A binder for the hemoglobin-like flavoprotein of Sinimarinibacterium flocculans faced a problem of mixed chemistry. The site combined a pocket lined with leucine, phenylalanine and methionine with helical surfaces carrying charges of both signs, so nonpolar groups had to be covered without stranding polar ones away from water.

The target sequence was: MNAEQIRLVRETWKLILPMRAAVAELFYSKLFELEPRLRPLFKSDLERQGEKLIAMLDAAVRGLDHPHVLGPALKDLGQRHVRYGASENDYGTVAVSLLWTLEQSLGAAFTVDARRAWTEAYATIVAMMHSR

The starting design, a 76-residue minibinder, was: SEEEEEEKFLEELEKESKETAKSTKDPEDRKEKLEKVKEKAEKKMKSDEFKELVNINFELYELVYDEEFASFFFRQ

Predicted starting complex, target first:
């Protein structure tokens, strides 16, 4: 990712934060539509899961240009769940749900460049989760 | 250089944060212990940028070892 893409991700993320609860709910609704087999993974209620998801994304977005900070933690997260979530298909499903949710939530602010930047951000995060 | 010293401090902080989070099972106890580590690190910080990196580190480790957090790829 380049600096302009990181700036664009952060600028659009600031627009999401005030409506984060609705955004998280929309994300899970789409995710389970695309892949119903993921629903049993959520032992607590979706509101609590959404709060944790938003907190993780917030930290990841803020740290996109600091791989020495994100990398170790995301690697540990990936290793905890790599057995189940190692499939490229699962990451693709998450990406589709995330990008769709951002498009619905941001409307005109979700430009072609913003979509590209978020696609690269997600790919960067996934790469850190798979790093050795 | 000053940048190299900050990087080394962040690396040491990450190791302490990871060990604290990994060794503490109770979520409220884990949060309290991580906050103490963060407070010690904040006393040594001189720049707002460095403080932000420390915050990011602690927010991550509050979640990475949270067994109630279903990552998108975890199956029960």
């Amino acid at each position: 990712m380049n600096a302009e893409q990181i700036r664009l991700v952060r600028e659009t993320w600031k627009l999401i934060l005030p409506m984060r609860a609705a955004v998280a709910e929309l994300f899970y609704s789409k995710l389970f539509e695309l892949e119903p087999r993921l629903r049993p993974l959520f032992k607590s209620d979706l509101e609590r899961q959404g709060e944790k998801l938003i907190a993780m994304l917030d930290a990841a977005v803020r740290g996109l240009d600091h791989p020495h900070v994100l990398g170790p933690a995301l690697k540990d997260l990936g290793q905890r769940h790599v057995r189940y979530g190692a499939s490229e298909n699962d990451y693709g499903t998450v990406a589709v749900s995330l990008l769709w949710t951002l498009e619905q939530s941001l409307g005109a602010a979700f430009t072609v460049d913003a979509r590209r930047a978020w696609t690269e951000a997600y790919a960067t995060i996934v790469a850190m989760m798979h790093s050795r | 250089s000053e940048e190299e010293e900050e990087e080394k401090f962040l690396e040491e902080l990450e190791k302490e944060s990871k060990e604290t989070a990994k060794s503490t099972k109770d979520p409220e106890d884990r949060k309290e212990k991580l906050e103490k580590v963060k407070e010690k690190a904040e006393k040594k910080m001189k720049s707002d940028e460095f403080k932000e990196l420390v915050n990011i580190n602690f927010e991550l480790y509050e979640l990475v070892y949270d067994e109630e957090f279903a990552s998108f790829f975890f199956r029960q």

All structures and outcomes were computed rather than measured, with binding judged from the interfaces of predicted complexes. At the start, the binder's third helix lay across the target, its first helix touched one edge, and a phenylalanine-rich terminal loop reached into the pocket. Each variant was made from the parent sequence, meaning the best design up to that point.

The first variant, with glutamine in place of Glu52 and glutamate in place of Asp66, was predicted to bind worse and was dropped. On the third helix, Gln52 gave up a salt bridge to the target's Arg62, while in the loop Glu66 preserved one to the target's Lys52. The binder also shifted its position, and neither mutation could be blamed alone.

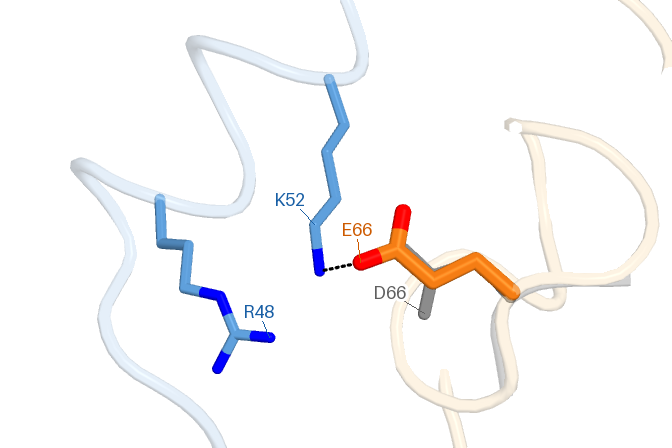
Glutamate (orange) in place of Asp66 (gray), with the target's Arg48 and Lys52 (blue). In every panel, a dashed line is a polar contact in that particular model; the text counts only contacts that most of the models share.

Valine in place of Glu14 was expected to enhance affinity, and it entered the parent sequence. Both side chains rested against the target's Pro72 from the first helix, but the glutamate also lay near the target's Asp76. Valine probably relieved that repulsion while keeping the nonpolar contact.

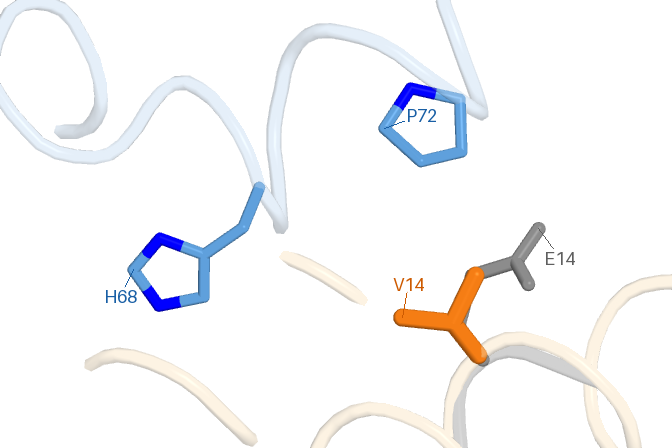
Valine in place of Glu14, with the target's His68 and Pro72.

With arginine in place of Lys18 and lysine in place of Glu49, the design was predicted to bind better, and both mutations were kept. Arg18, on the first helix, maintained the salt bridge to the target's Asp76, although it approached the target's like-charged Lys75. Lys49, on the third, lost a hydrogen bond to the target's His66. These local changes did not explain the gain, though new loop contacts with the target's His81 and Leu41 may have contributed.

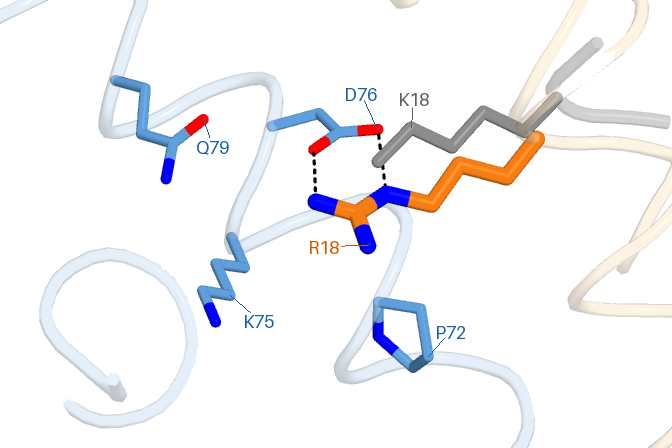
Arginine in place of Lys18, with the target's Pro72, Lys75, Asp76 and Gln79.

Glutamate in place of the binder's Leu53, together with arginine in place of Phe69, was expected to reduce affinity, so neither was retained. Glu53 added hydrogen bonds from the third helix to the target's His66 and His68. In the loop, however, Phe69 had nestled against the target's Lys52, Leu53 and Met56, and arginine found no lasting partner. A positive charge plausibly suited that largely nonpolar patch poorly, but its effect was not isolated.

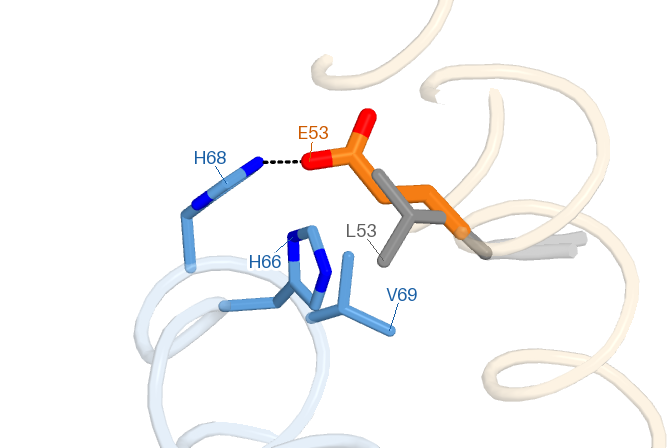
Glutamate in place of the binder's Leu53, with the target's His66, His68 and Val69.

Valine in place of Ala70 left predicted affinity about the same, and the parent sequence stood. Alanine had touched the target's Phe42 and made a backbone hydrogen bond to its Gln49. Valine kept both and added packing against the target's Leu41 and Gln49. Nearby, the binder's Phe72 exchanged some pocket contacts for others, which may have offset any benefit.

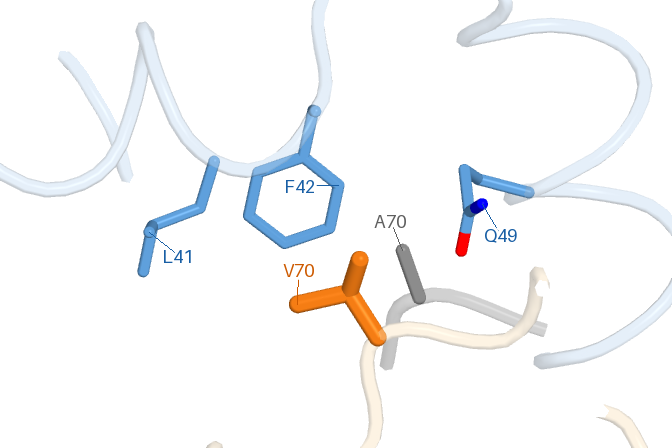
Valine in place of Ala70, with the target's Leu41, Phe42 and Gln49.

A variant carrying methionine in place of Val14 and tryptophan in place of Glu59 was predicted to bind about as well as the parent sequence and was set aside. Methionine reached the target's Val69 as well as Pro72. Tryptophan, on the third helix, hardly met the target. Removing Glu59 ended both a repulsion from the target's Asp58 and a salt bridge to its Arg62, effects that may have cancelled.

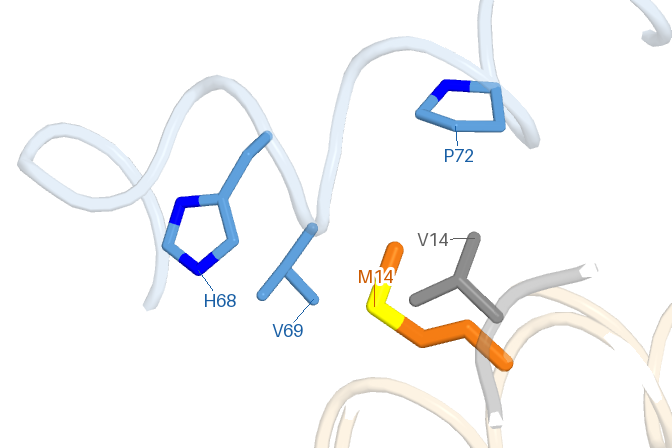
Methionine in place of Val14, with the target's His68, Val69 and Pro72.

Glutamine in place of Glu7 and methionine in place of Phe69 made little difference to expected affinity and were not adopted. Position 7, on the first helix, only grazed the target's His68 in either form. Met69 still lay against the target's Lys52 and Met56, though no longer its Leu53, suggesting that a flexible nonpolar chain could stand in for the ring.

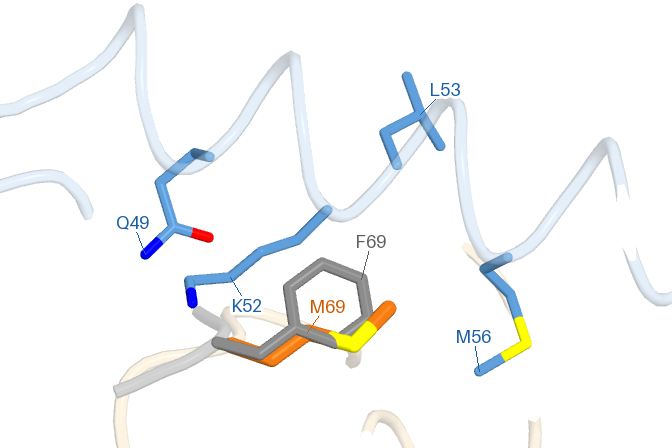
Methionine in place of Phe69, with the target's Gln49, Lys52, Leu53 and Met56.

With leucine in place of both Phe72 and Phe74, predicted binding was essentially unchanged, and the phenylalanines stayed. Leu72 retained the target's Phe27 and Leu53 as neighbors but lost Leu31, Phe42 and Val94. Leu74 remained on the target's His81 and traded Leu77 for Asp90. The pocket apparently tolerated smaller hydrophobic groups at these loop positions.

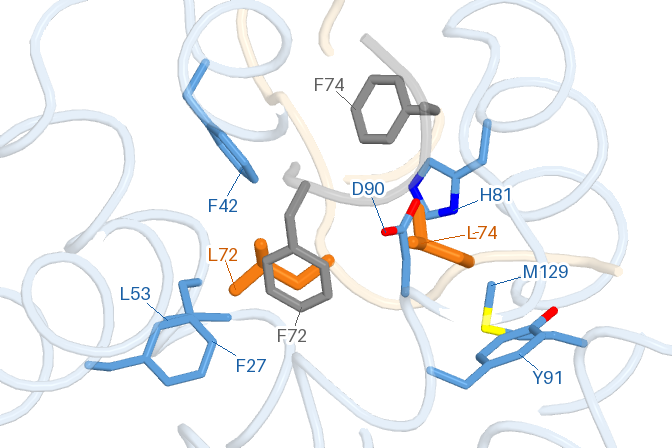
Leucine in place of Phe72 and Phe74, with the old binder laid onto the new pose and target residues including Phe27, Leu53, His81 and Asp90.

Leucine in place of Phe9 was expected neither to enhance nor to reduce affinity, and it was not kept. Neither side chain made a consistent contact with the target from this first-helix position, which probably explained the indifference.

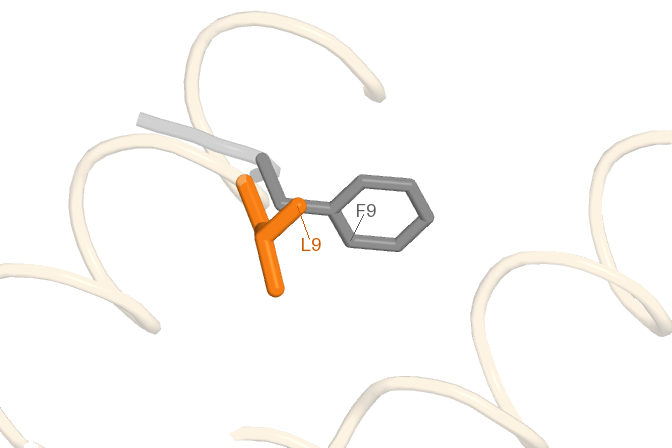
Leucine in place of Phe9, with no target residue close enough to be drawn.

Alanine in place of Ser23 gave much the same predicted binding and left the parent sequence intact. This first-helix residue was also out of steady contact before and after, so removing its hydroxyl sacrificed no direct bond to the target.

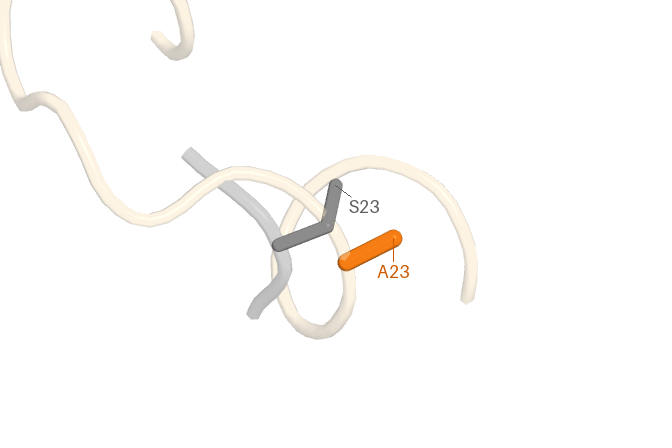
Alanine in place of Ser23, with no target residue near enough to be shown.

The variant with phenylalanine in place of both Asn55 and Ile56 was predicted to bind worse and was discarded. Phe55 lost asparagine's glancing contact with the target's Arg62, whereas Phe56 spread beyond Arg62 onto Ala59, Gly63 and Val69. Along the same helix, the binder's Glu52 lost its salt bridge, Leu60 some packing and Tyr61 a hydrogen bond. The added bulk may have disturbed the seating of the third helix, although the two mutations were not separated.

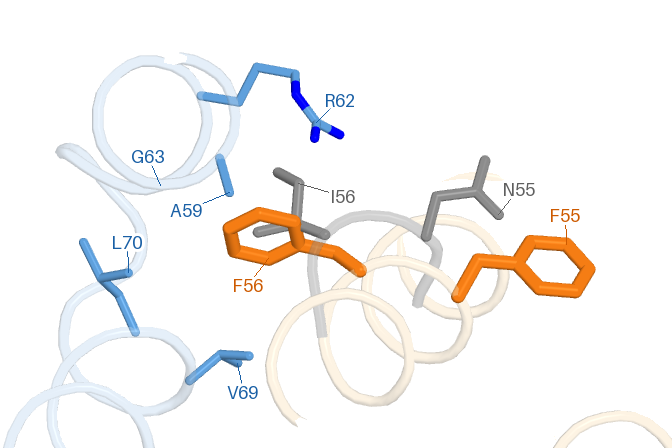
Phenylalanine in place of Asn55 and Ile56, with the target's Ala59, Arg62, Gly63, Val69 and Leu70.

Lysine in place of Phe58, combined with valine in place of Ala70, was expected to enhance affinity, and this variant became the parent sequence. Val70 again added packing against the target's Leu41 and Gln49, while position 58, on the third helix, had no stable target contact in either form. Since valine alone had been neutral, the gain seemed to need Lys58, by itself or in combination. Lysine generally suits a water-facing position better than phenylalanine, but the contacts did not establish a cause.

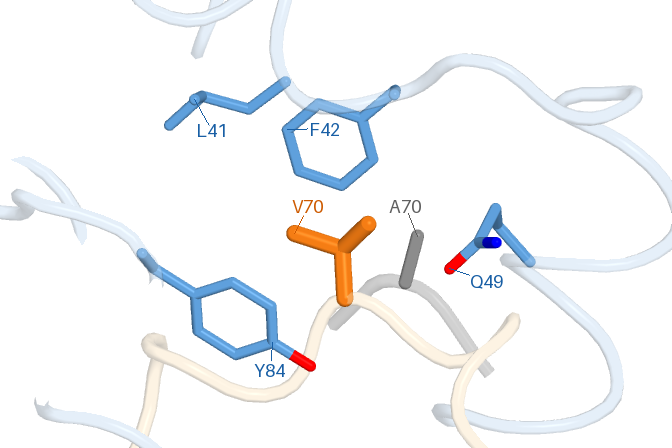
Valine in place of Ala70, with the target's Leu41, Phe42, Gln49 and Tyr84.

Phenylalanine in place of Tyr65 and tryptophan in place of Phe73 left predicted affinity about level and were not carried forward. Phe65 leaned on the target's Asp76, which tyrosine had only brushed. Trp73 left the target's Phe27, Leu31 and Val94, stayed on its Leu53, and packed against Met56, Leu57, Tyr122 and Met129. The larger ring seemed to exchange one nonpolar surface for another.

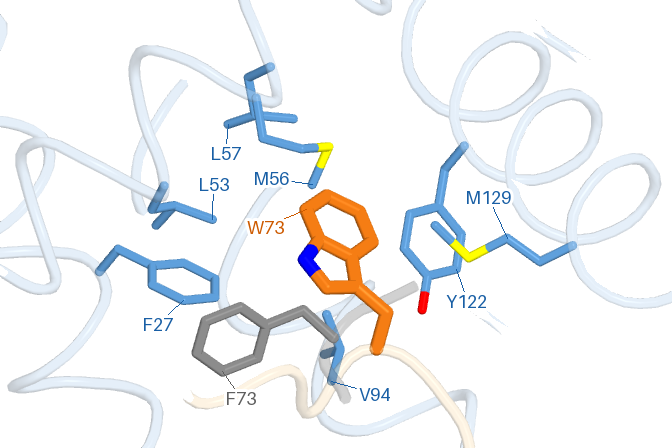
Tryptophan in place of Phe73, with target residues including Phe27, Leu53, Met56, Tyr122 and Met129.

Leucine in place of Glu7, paired with glutamine in place of Glu52, was expected to have little effect on affinity, and the parent sequence was retained. Leu7 settled more closely on the target's His68, while Gln52 again lost the salt bridge to its Arg62. Either the changes balanced, or that bridge mattered little here.

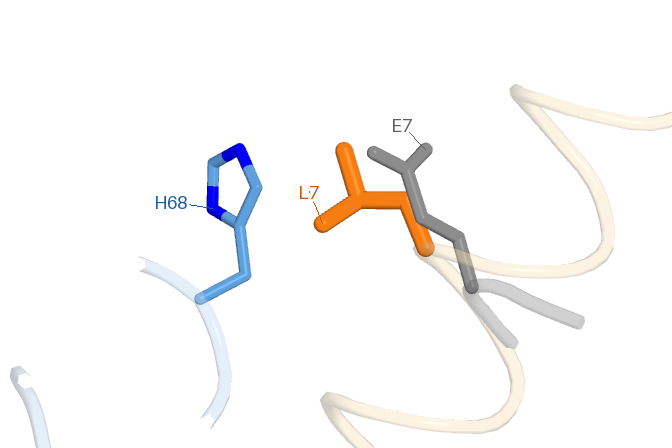
Leucine in place of Glu7, with the target's His68.

A variant with alanine in place of Glu7 and asparagine in place of Arg18 was predicted to bind similarly and was passed over. Ala7 lost a faint contact with the target's His68, and Asn18 could not maintain the salt bridge to its Asp76. That bridge appeared dispensable, as surface ion pairs competing with water often are.

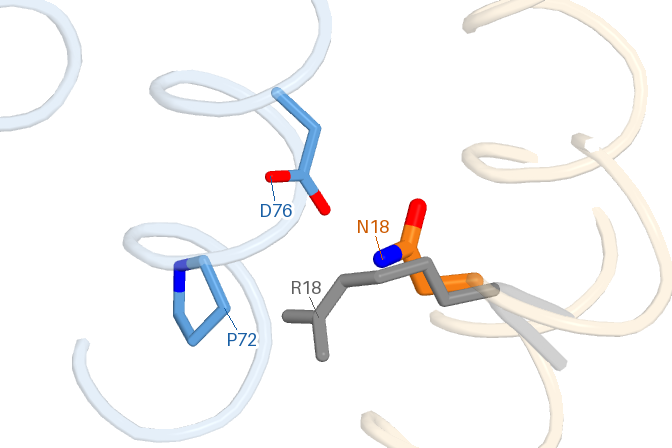
Asparagine in place of Arg18, with the target's Pro72 and Asp76.

Phenylalanine in place of Arg75 brought no clear change in expected affinity, so arginine remained. Near the end of the loop, contact moved from the target's His81 to its Ala86, apparently an even trade.

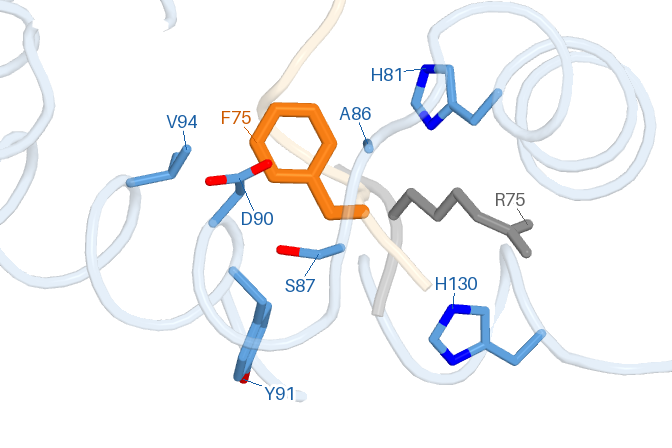
Phenylalanine in place of Arg75, with target residues including His81, Ala86, Asp90 and Tyr91.

Proline in place of Glu68 was expected to reduce affinity and was rejected. The backbone hydrogen bond from this position to the target's Gln49 survived, but the binder's Val70 lost its hold on Gln49, and Ser71 lost a hydrogen bond to the target's His81. Proline restricts backbone geometry and probably pulled the following stretch of loop out of place.

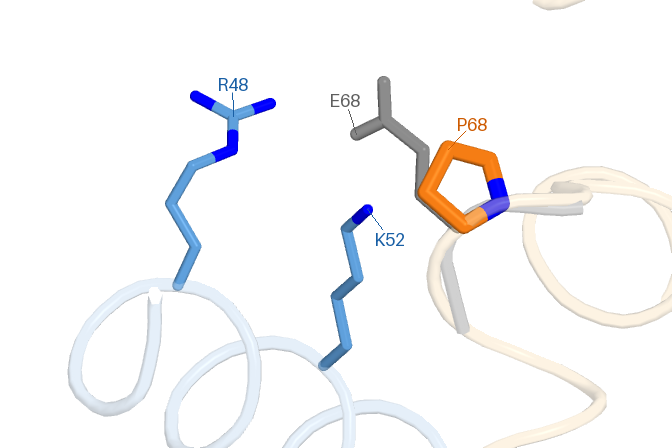
Proline in place of Glu68, with the target's Arg48 and Lys52.

The best design overall carried valine in place of Glu14, arginine in place of Lys18, lysine in place of both Glu49 and Phe58, and valine in place of Ala70. It was predicted to bind far better than the starting design, and its interface was modelled with confidence.

Its sequence was: SEEEEEEKFLEELVKESRETAKSTKDPEDRKEKLEKVKEKAEKKMKSDKFKELVNINKELYELVYDEEFVSFFFRQ

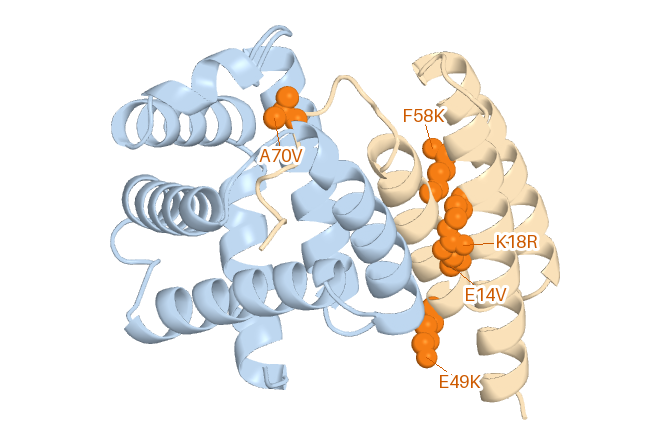
The whole final complex, with the target in pale blue, the binder in pale orange and the side chains that differ from the start as orange spheres.

The predictions favored a binder that filled the pocket with nonpolar loop side chains at positions 69, 70 and 72 to 74. Their exact shape mattered less, since methionine at 69, leucine at 72 and 74, and tryptophan at 73 were tolerated. Hydrogen bonds from the binder's Glu68, Val70 and Ser71 to the target's Gln49 and His81 appeared to position that loop. On the third helix, the binder's Leu53, Ile56, Leu60, Tyr61, Leu63 and Val64 supplied a hydrophobic face, though most were never varied. At the edge, the predictions favored an uncharged, nonpolar residue at binder position 14 against the target's Pro72, and away from the interface they favored lysine at 58 when paired with valine at 70. Salt bridges to the target's Lys52, Arg62 and Asp76 bordered the site, but some could be lost without a net predicted penalty. The predictions argued against an acid at position 14 and proline at 68 and, less certainly because the mutations came in pairs, against arginine at 69 and bulky rings at 55 and 56.